# Fitting a nanobody to ribosomal protein uL22

The nanobody covered a largely helical face of uL22, a protein of the bacterial large ribosomal subunit. This surface combined a hydrophobic patch, rich in valine, with several aspartates and arginines. Every structure and outcome here was computed rather than measured, with the effect of each mutation inferred from how a predictive model rated the interface.

Target sequence: MTATAALRHLRMSPRKLRPLCNEVRGKKVGDAVSFLMACRRKAAVPLLKLVRSAVANADRKGGVDVDNLYIRELLCDQGVTMKRWLTRAKGSASPILKRSSHLKVVLDEFTQ

Starting nanobody: QVQLQESGGGLVQAGGSLRLSCAASGNIRSANDRGWYRQAPGKEREFVAAILSSGRIYYADSVKGRFTISRDNAKNTVYLQMNSLKPEDTAVYYCASIPLLYWGQGTQVTVSS

Predicted complex (target, then binder):
């Protein structure tokens, strides 16, 4: 039984996201949701949204015990990095890198 | 479908204690993992505590050491013991099933100075 969700073009660096992904990968969704909700880090917000979306997708399909779902896969890929800079007549600007990420989660049911 | 019933709210002086209850009934298949959330007027709803069917417990930093979550499986009831209450704890407290966040009706907790 598989349900998925994705968040593409997230304006957040993979370096902020991957530690939390590593913490929740393999966990039951109840543990993952609770951990992310208790977590104070900004990266927890989009990750929580992603997991909840996947759980809702699984629930919508029916025939699924959401208490028995776990995070089988959780991928955090680097997205497009954009350069921003400001050019002024008097000042100088250095490039500012705006990194992005793509997240994908795959849920499955535990089998006994 | 699951039904969640909160009780135990009320008015209490700062430093006091309250115990909230969350009873589950109906189709409780997806209500084994439960948590408490709260919403003060003009603020976003925030996480307070969760207790999972495995026994694992989570607390928000703002309530650690003051609040204790527990479960009575025979009654399908989750409790939140709130000690050393502060005016900042004033909010409507909601019980929810996790992870889908099916909500109860809420119970008001008011902490006066």
């Amino acid at each position: 039984m598989t349900a998925t969700a994705a968040l593409r073009h997230l304006r957040m660096s993979p370096r902020k996201l991957r530690p939390l992904c590593n913490e929740v990968r393999g966990k039951k969704v109840g543990d993952a949701v609770s951990f992310l909700m208790a977590c104070r880090r900004k990266a927890a917000v989009p990750l929580l949204k992603l997991v909840r979306s996947a759980v809702a997708n699984a629930d919508r399909k029916g025939g699924v015990d959401v208490d028995n779902l776990y995070i089988r896969e959780l991928l955090c890929d680097q997205g497009v990095t954009m350069k921003r800079w400001l050019t002024r007549a008097k000042g100088s600007a250095s490039p500012i890198l705006k990194r992005s990420s793509h997240l994908k989660v795959v849920l499955d049911e535990f089998t006994q | 479908q699951v039904q969640l019933q909160e009780s135990g709210g009320g008015l209490v002086q700062a430093g006091g204690s309250l115990r909230l209850s969350c009873a589950a009934s109906g189709n409780i298949r997806s209500a084994n993992d439960r948590g408490w959330y709260r919403q003060a007027p003009g603020k976003e709803r925030e996480f307070v505590a969760a207790i999972l069917s495995s026994g694992r417990i989570y607390y928000a930093d703002s309530v650690k050491g003051r609040f204790t979550i527990s479960r009575d499986n025979a009654k399908n009831t989750v409790y939140l013991q709130m000690n050393s209450l502060k005016p900042e704890d004033t909010a409507v407290y909601y019980c929810a099933s996790i992870p889908l966040l099916y909500w109860g009706q809420g119970t008001q907790v008011t902490v006066s100075s």

Numbering ran sequentially along each chain, without an antibody scheme. Each variant was built from and compared with the current lead, initially the starting nanobody.

## 1. Y58N and L100N

The binder's Tyr58, in CDR2, hydrogen-bonded to target Asp31 and rested against Ser34 and Phe35. Leu100, in CDR3, covered target Val55, Ala56, Asp59 and Val66. Changing both to asparagine was predicted to diminish binding sharply. No reliable complex emerged, perhaps because small polar side chains could not replace so much nonpolar surface.

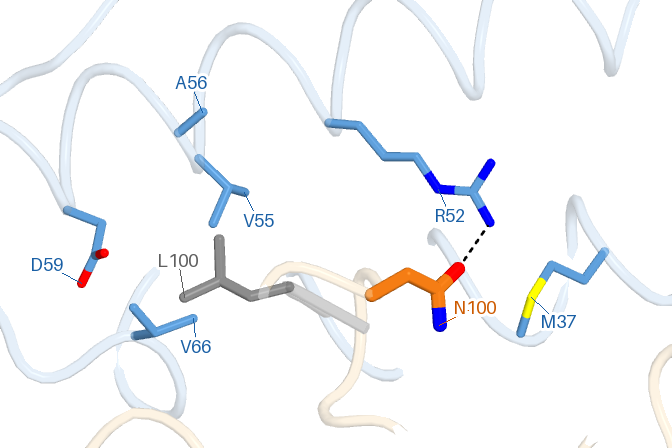
L100N is shown near target Met37, Arg52, Val55, Ala56, Asp59 and Val66, with the old side chain gray, the new orange and target residues blue. The close-ups each come from a single predicted structure, whose polar contacts are dashed; the text goes by what most predictions agree on, which may be fewer bonds.

## 2. L52V and I98E

Leu52 in CDR2 lay against target Gly30 and Asp31, and Ile98 in CDR3 against target Val33. By the model, this variant was less likely to bind. Val52 kept only the Asp31 contact. Glu98 retained Val33 and formed a salt bridge with target Arg52, but binder Pro99 and Leu101 lost packing, which may have outweighed the new ion pair.

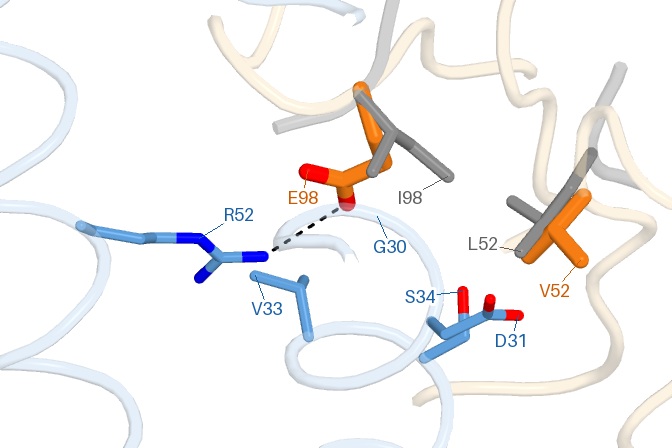
I98E and L52V appear with target Gly30, Asp31, Val33 and Arg52.

## 3. R56L, Y58K and Y102L

In CDR2, Arg56 formed a salt bridge and Tyr58 a hydrogen bond with target Asp31, while Tyr102 in CDR3 hydrogen-bonded to target Asp59. Predicted binding diminished greatly. The model could not place the nanobody with confidence, so no single mutation could be blamed.

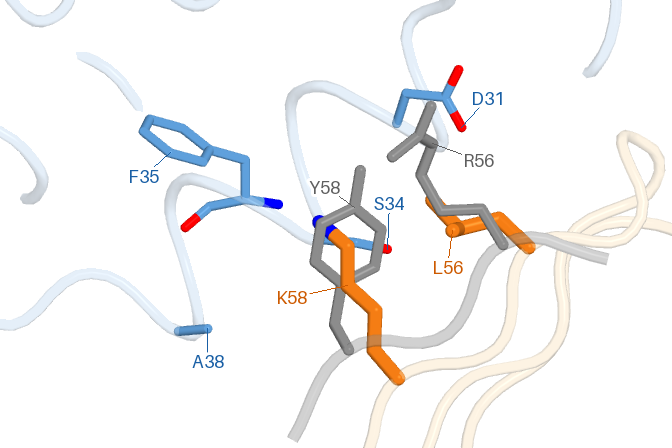
Y58K and R56L are drawn beside target Asp31, Ser34, Phe35 and Ala38.

## 4. P99L

Pro99 in CDR3 sat among target Val29, Val33, Val55 and Val66. Leucine here was predicted to boost binding, and the variant became the current lead.

Leu99 kept those contacts except Val55. Binder Ile98 gained packing against target Met37 and a backbone hydrogen bond to target Arg52, which also bonded to framework Tyr37. Meanwhile, binder Leu100 left target Val66, and Leu101 left Met37. Because proline constrains the backbone, replacing it may have let the whole loop settle more favorably.

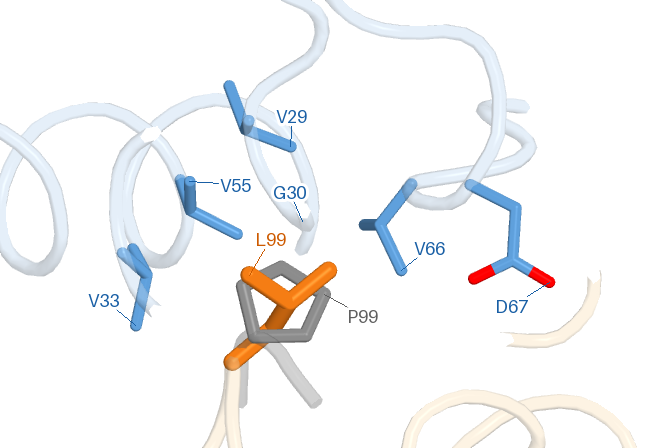
P99L is shown among target Val29, Val33, Val55 and Val66.

## 5. N32K and L52P

Asn32 in CDR1 hydrogen-bonded to target Asp67, and binder Leu52 touched target Gly30 and Asp31. The double mutant was more likely to bind, by the model, and took over as the current lead.

Lys32 formed a salt bridge with target Asp65 while leaning on Asp67. Pro52 added target Ser34 to the old contacts, and binder Ser54 gained a hydrogen bond to Asp31. Charge pairing, a better-shaped CDR2 or both could have been responsible.

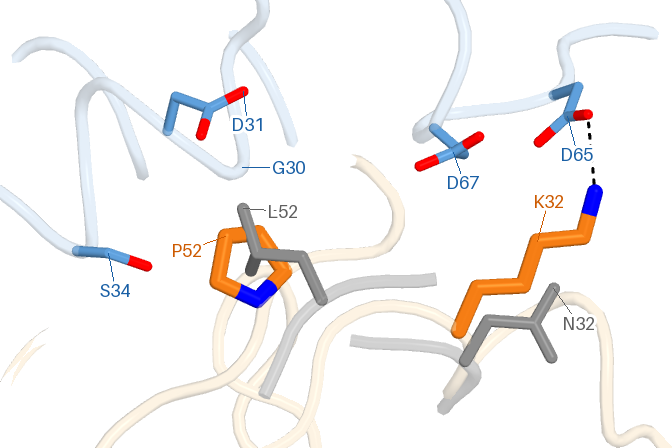
L52P and N32K appear with target Gly30, Asp31, Ser34, Asp65 and Asp67.

## 6. S30R

Ser30 in CDR1 had no stable contact with the target. Arginine left predicted binding essentially unchanged and was not kept. It did form a salt bridge with target Asp59, but the cost of shedding water and ordering a long side chain may have cancelled the attraction.

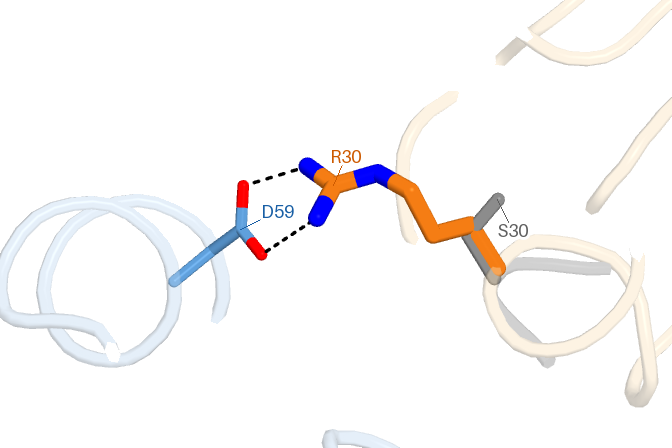
S30R is drawn with target Asp59.

## 7. R56S, I57T and L101G

Binder Arg56 paired with target Asp31, its CDR2 neighbor Ile57 had no regular partner, and Leu101 in CDR3 lay against target Arg52. The variant was about as likely to bind, by the model, so the current lead stood.

Ser56 only grazed Asp31, Thr57 and Gly101 made no lasting contact, and framework Tyr37 lost its bond to Arg52. Binder Leu99 and Leu100 reached target Gly30 and Val66, respectively, possibly offsetting the losses.

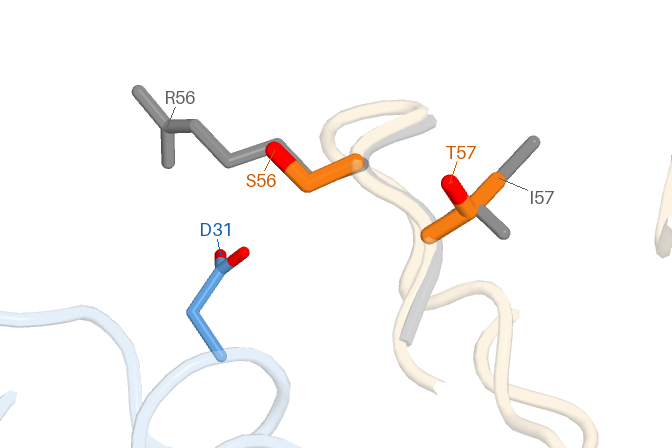
R56S and I57T are shown near target Asp31.

## 8. K32R, R56S and L101G

The same mutations at binder positions 56 and 101 were joined by one at Lys32, which touched target Asp65 and Asp67. Predicted binding held level, and nothing was carried forward. Arg32 formed salt bridges with both aspartates, Ser56 hydrogen-bonded to target Asp31, and Gly101 gave up target Arg52. Binder Arg56 and Leu101 again appeared replaceable.

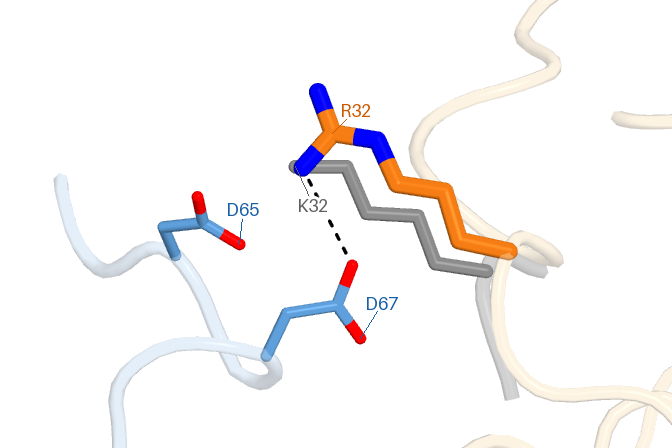
K32R appears beside target Asp65 and Asp67.

## 9. K32R, D33T and L100F

In CDR1, Lys32 paired with target Asp65, and Asp33 sat near the like charge of target Asp67. Binder Leu100 now rested on target Asp59. Together, the mutations were predicted to diminish binding.

Arg32 again bridged Asp65 and Asp67, Thr33 made only glancing contacts, and Phe100 touched target Val55, Asp59 and Val66. Binder Pro52 lost target Ser34. Since Arg32 had been tolerated before, threonine or the bulky phenylalanine seemed the likelier cause, though the contacts did not settle it.

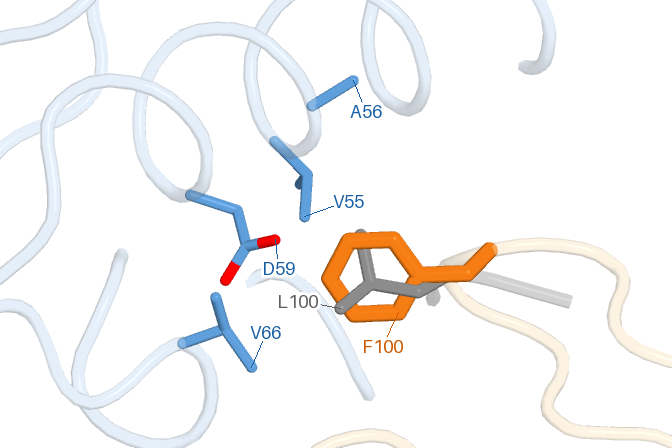
L100F is shown with target Val55, Ala56, Asp59 and Val66.

## 10. P52L, Y59K and L100H

In CDR2, Pro52 covered target Gly30, Asp31 and Ser34, while Tyr59 brushed target Ala38. Binder Leu100 met target Asp59. The model made this variant far less likely to bind.

Leu52 lost Ser34, Lys59 remained peripheral, and His100 hydrogen-bonded to target Arg52, which parted from binder Tyr37 and Leu101. The bond from binder Ser54 to Asp31 also vanished, suggesting that both loops had been disturbed.

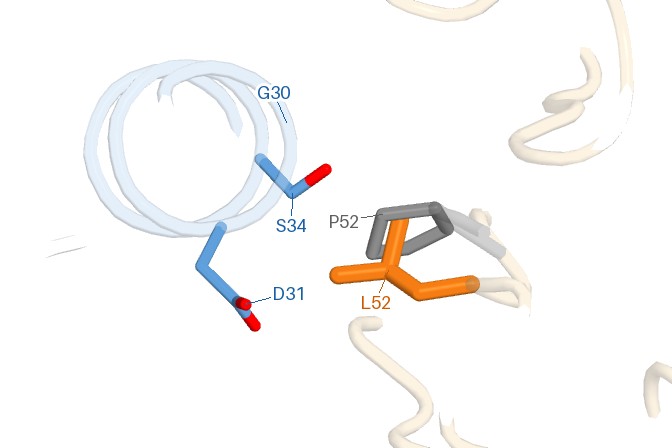
P52L is drawn with target Gly30, Asp31 and Ser34.

## 11. P52Y, S53Y and L99F

Binder Pro52 lay on target Gly30, Asp31 and Ser34, and its neighbor Ser53 hydrogen-bonded to target Asp67. Binder Leu99 touched target Val29, Val33 and Val66. Aromatic rings at these positions were predicted to diminish binding severely. The model found no convincing arrangement, plausibly because the rings needed more room than the surface allowed.

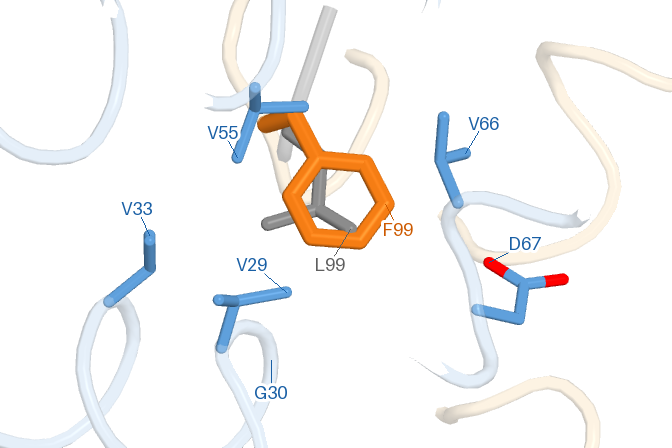
L99F appears among target Val29, Val33, Val55 and Val66.

## 12. S30R and L101G

Binder Ser30 lacked a consistent partner, whereas Leu101 touched target Arg52. Mutating both made little difference to predicted binding, and the current lead remained. The salt bridge from Arg30 to target Asp59 returned, and Gly101 lost its contact as binder Leu99 and Leu100 gained packing. Neither mutated position seemed decisive.

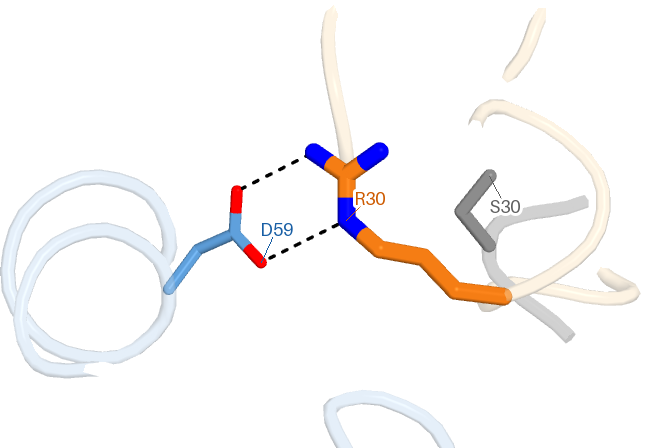
S30R is shown beside target Asp59.

## 13. R56T, Y58F and L100T

Binder Arg56 and Tyr58 both engaged target Asp31, and binder Leu100 lay against target Asp59. This combination was much less likely to bind, by the model.

Phe58 kept tyrosine's packing against target Ser34 and Phe35 but lacked the hydroxyl for Asp31. Both threonines scarcely reached the target, and binder Lys32 lost its salt bridge. Because position 56 had tolerated serine, the missing hydroxyl or the smaller residue at 100 probably mattered more.

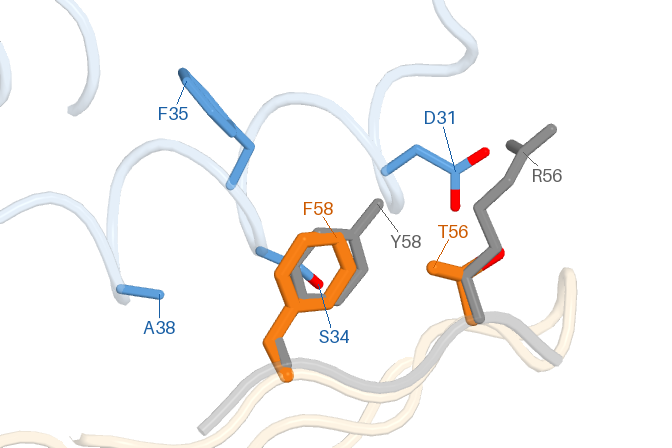
Y58F and R56T appear with target Asp31, Ser34, Phe35 and Ala38.

## 14. D33R, Y59E and I98E

Binder Asp33 lay near target Asp67, and Tyr59 skimmed target Ala38. Binder Ile98 touched target Val33 and Met37, with a backbone bond to Arg52. Predicted binding diminished steeply, and no trustworthy complex was obtained. Glutamate at 98 had also featured in the setback of variant 2, hinting that charge suited this nonpolar site poorly.

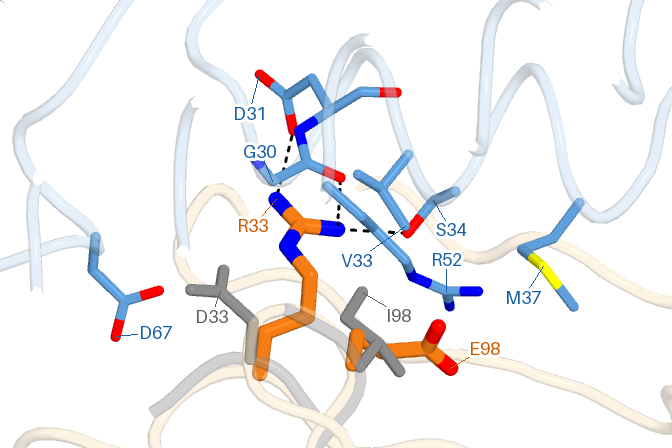
I98E and D33R are drawn near target Val33, Met37, Arg52 and Asp67.

## 15. I28T, D33S and I57T

Ile28 in CDR1 and Ile57 in CDR2 made no persistent contacts, while binder Asp33 faced target Asp67. The mutations were predicted to boost binding, and all three passed into the current lead.

Ser33 hydrogen-bonded to Asp67, which binder Leu99 now touched as well, although binder Lys32 lost its contacts. Neither threonine engaged the target. Exchanging repulsion for a hydrogen bond was the likeliest explanation, but D33S was never tested alone. Threonine and arginine had also removed the negative charge, in poorer combinations where no such bond was seen.

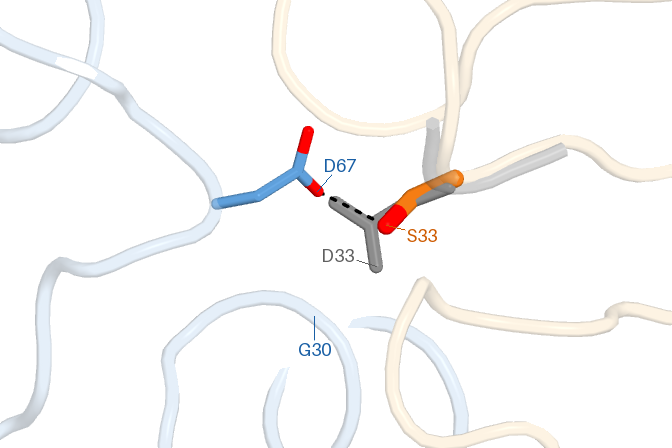
D33S is shown with target Gly30 and Asp67.

## 16. S30A, P52L and L99P

Binder Ser30 grazed target Val66, Pro52 covered target Gly30, Asp31 and Ser34, and Leu99 met target Val29, Val33, Val66 and Asp67. With alanine at 30 and the starting residues restored at 52 and 99, the nanobody was far less likely to bind, by the model.

Ala30 had no stable contact, Leu52 lost Ser34, and Pro99 traded Asp67 for target Val55. Binder Ser53, Ser54 and Asp61 lost their interactions with target Asp67, Asp31 and Arg40, respectively. The reversions probably undid the fit gained earlier.

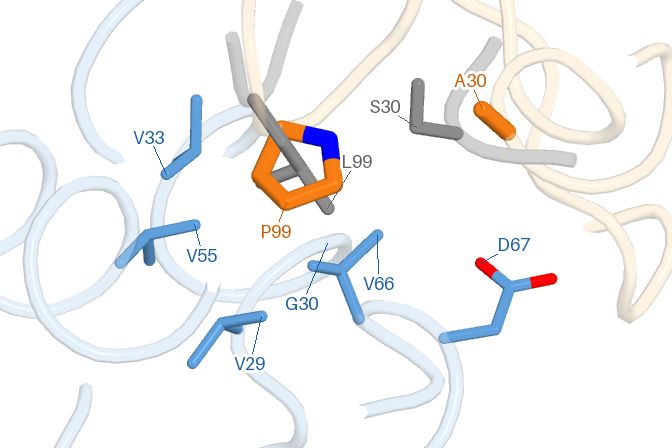
L99P and S30A appear with target Val29, Val33, Val55, Val66 and Asp67.

## What the predictions favored

Variant 15 was the best overall and, by the model, far more likely to bind than the starting nanobody. It carried I28T, N32K, D33S, L52P, I57T and P99L.

Final sequence: QVQLQESGGGLVQAGGSLRLSCAASGNTRSAKSRGWYRQAPGKEREFVAAIPSSGRTYYADSVKGRFTISRDNAKNTVYLQMNSLKPEDTAVYYCASILLLYWGQGTQVTVSS

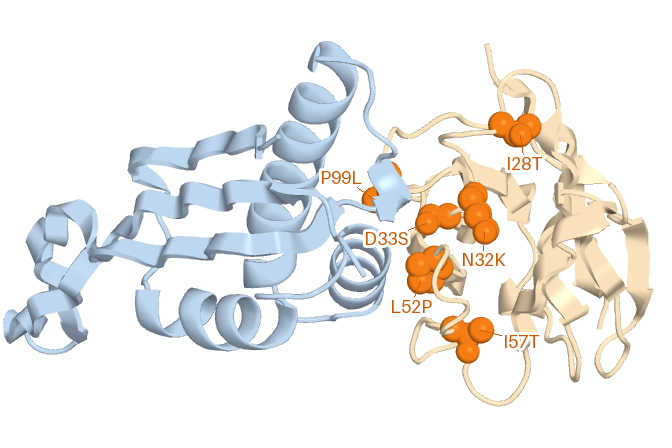
The final complex is shown with the target pale blue, the binder pale orange and side chains that differ from the start as orange spheres.

The predictions favored aliphatic side chains at binder positions 98 to 100, spread over the target's valines and Met37, with leucine at 99 the only improvement tested alone. Framework Tyr37 and Phe47 added aromatic packing against Met37, and framework Asp61 paired with target Arg40. Around target Asp31, Ser34 and Phe35, the preferred binder offered a compact Pro52, the hydroxyl of Ser54, and both the ring and hydroxyl of Tyr58. Opposite target Asp67, a small neutral hydrogen-bond donor at 33 fared best.

Extra salt bridges from arginine at binder positions 30 and 32 brought no evident gain, and positions 56 and 101 tolerated small residues. Judging from combined mutations, the changes to avoid were a charge at 98, polar residues at 100, loss of tyrosine at 58, and aromatic bulk at 52, 53, 99 or 100.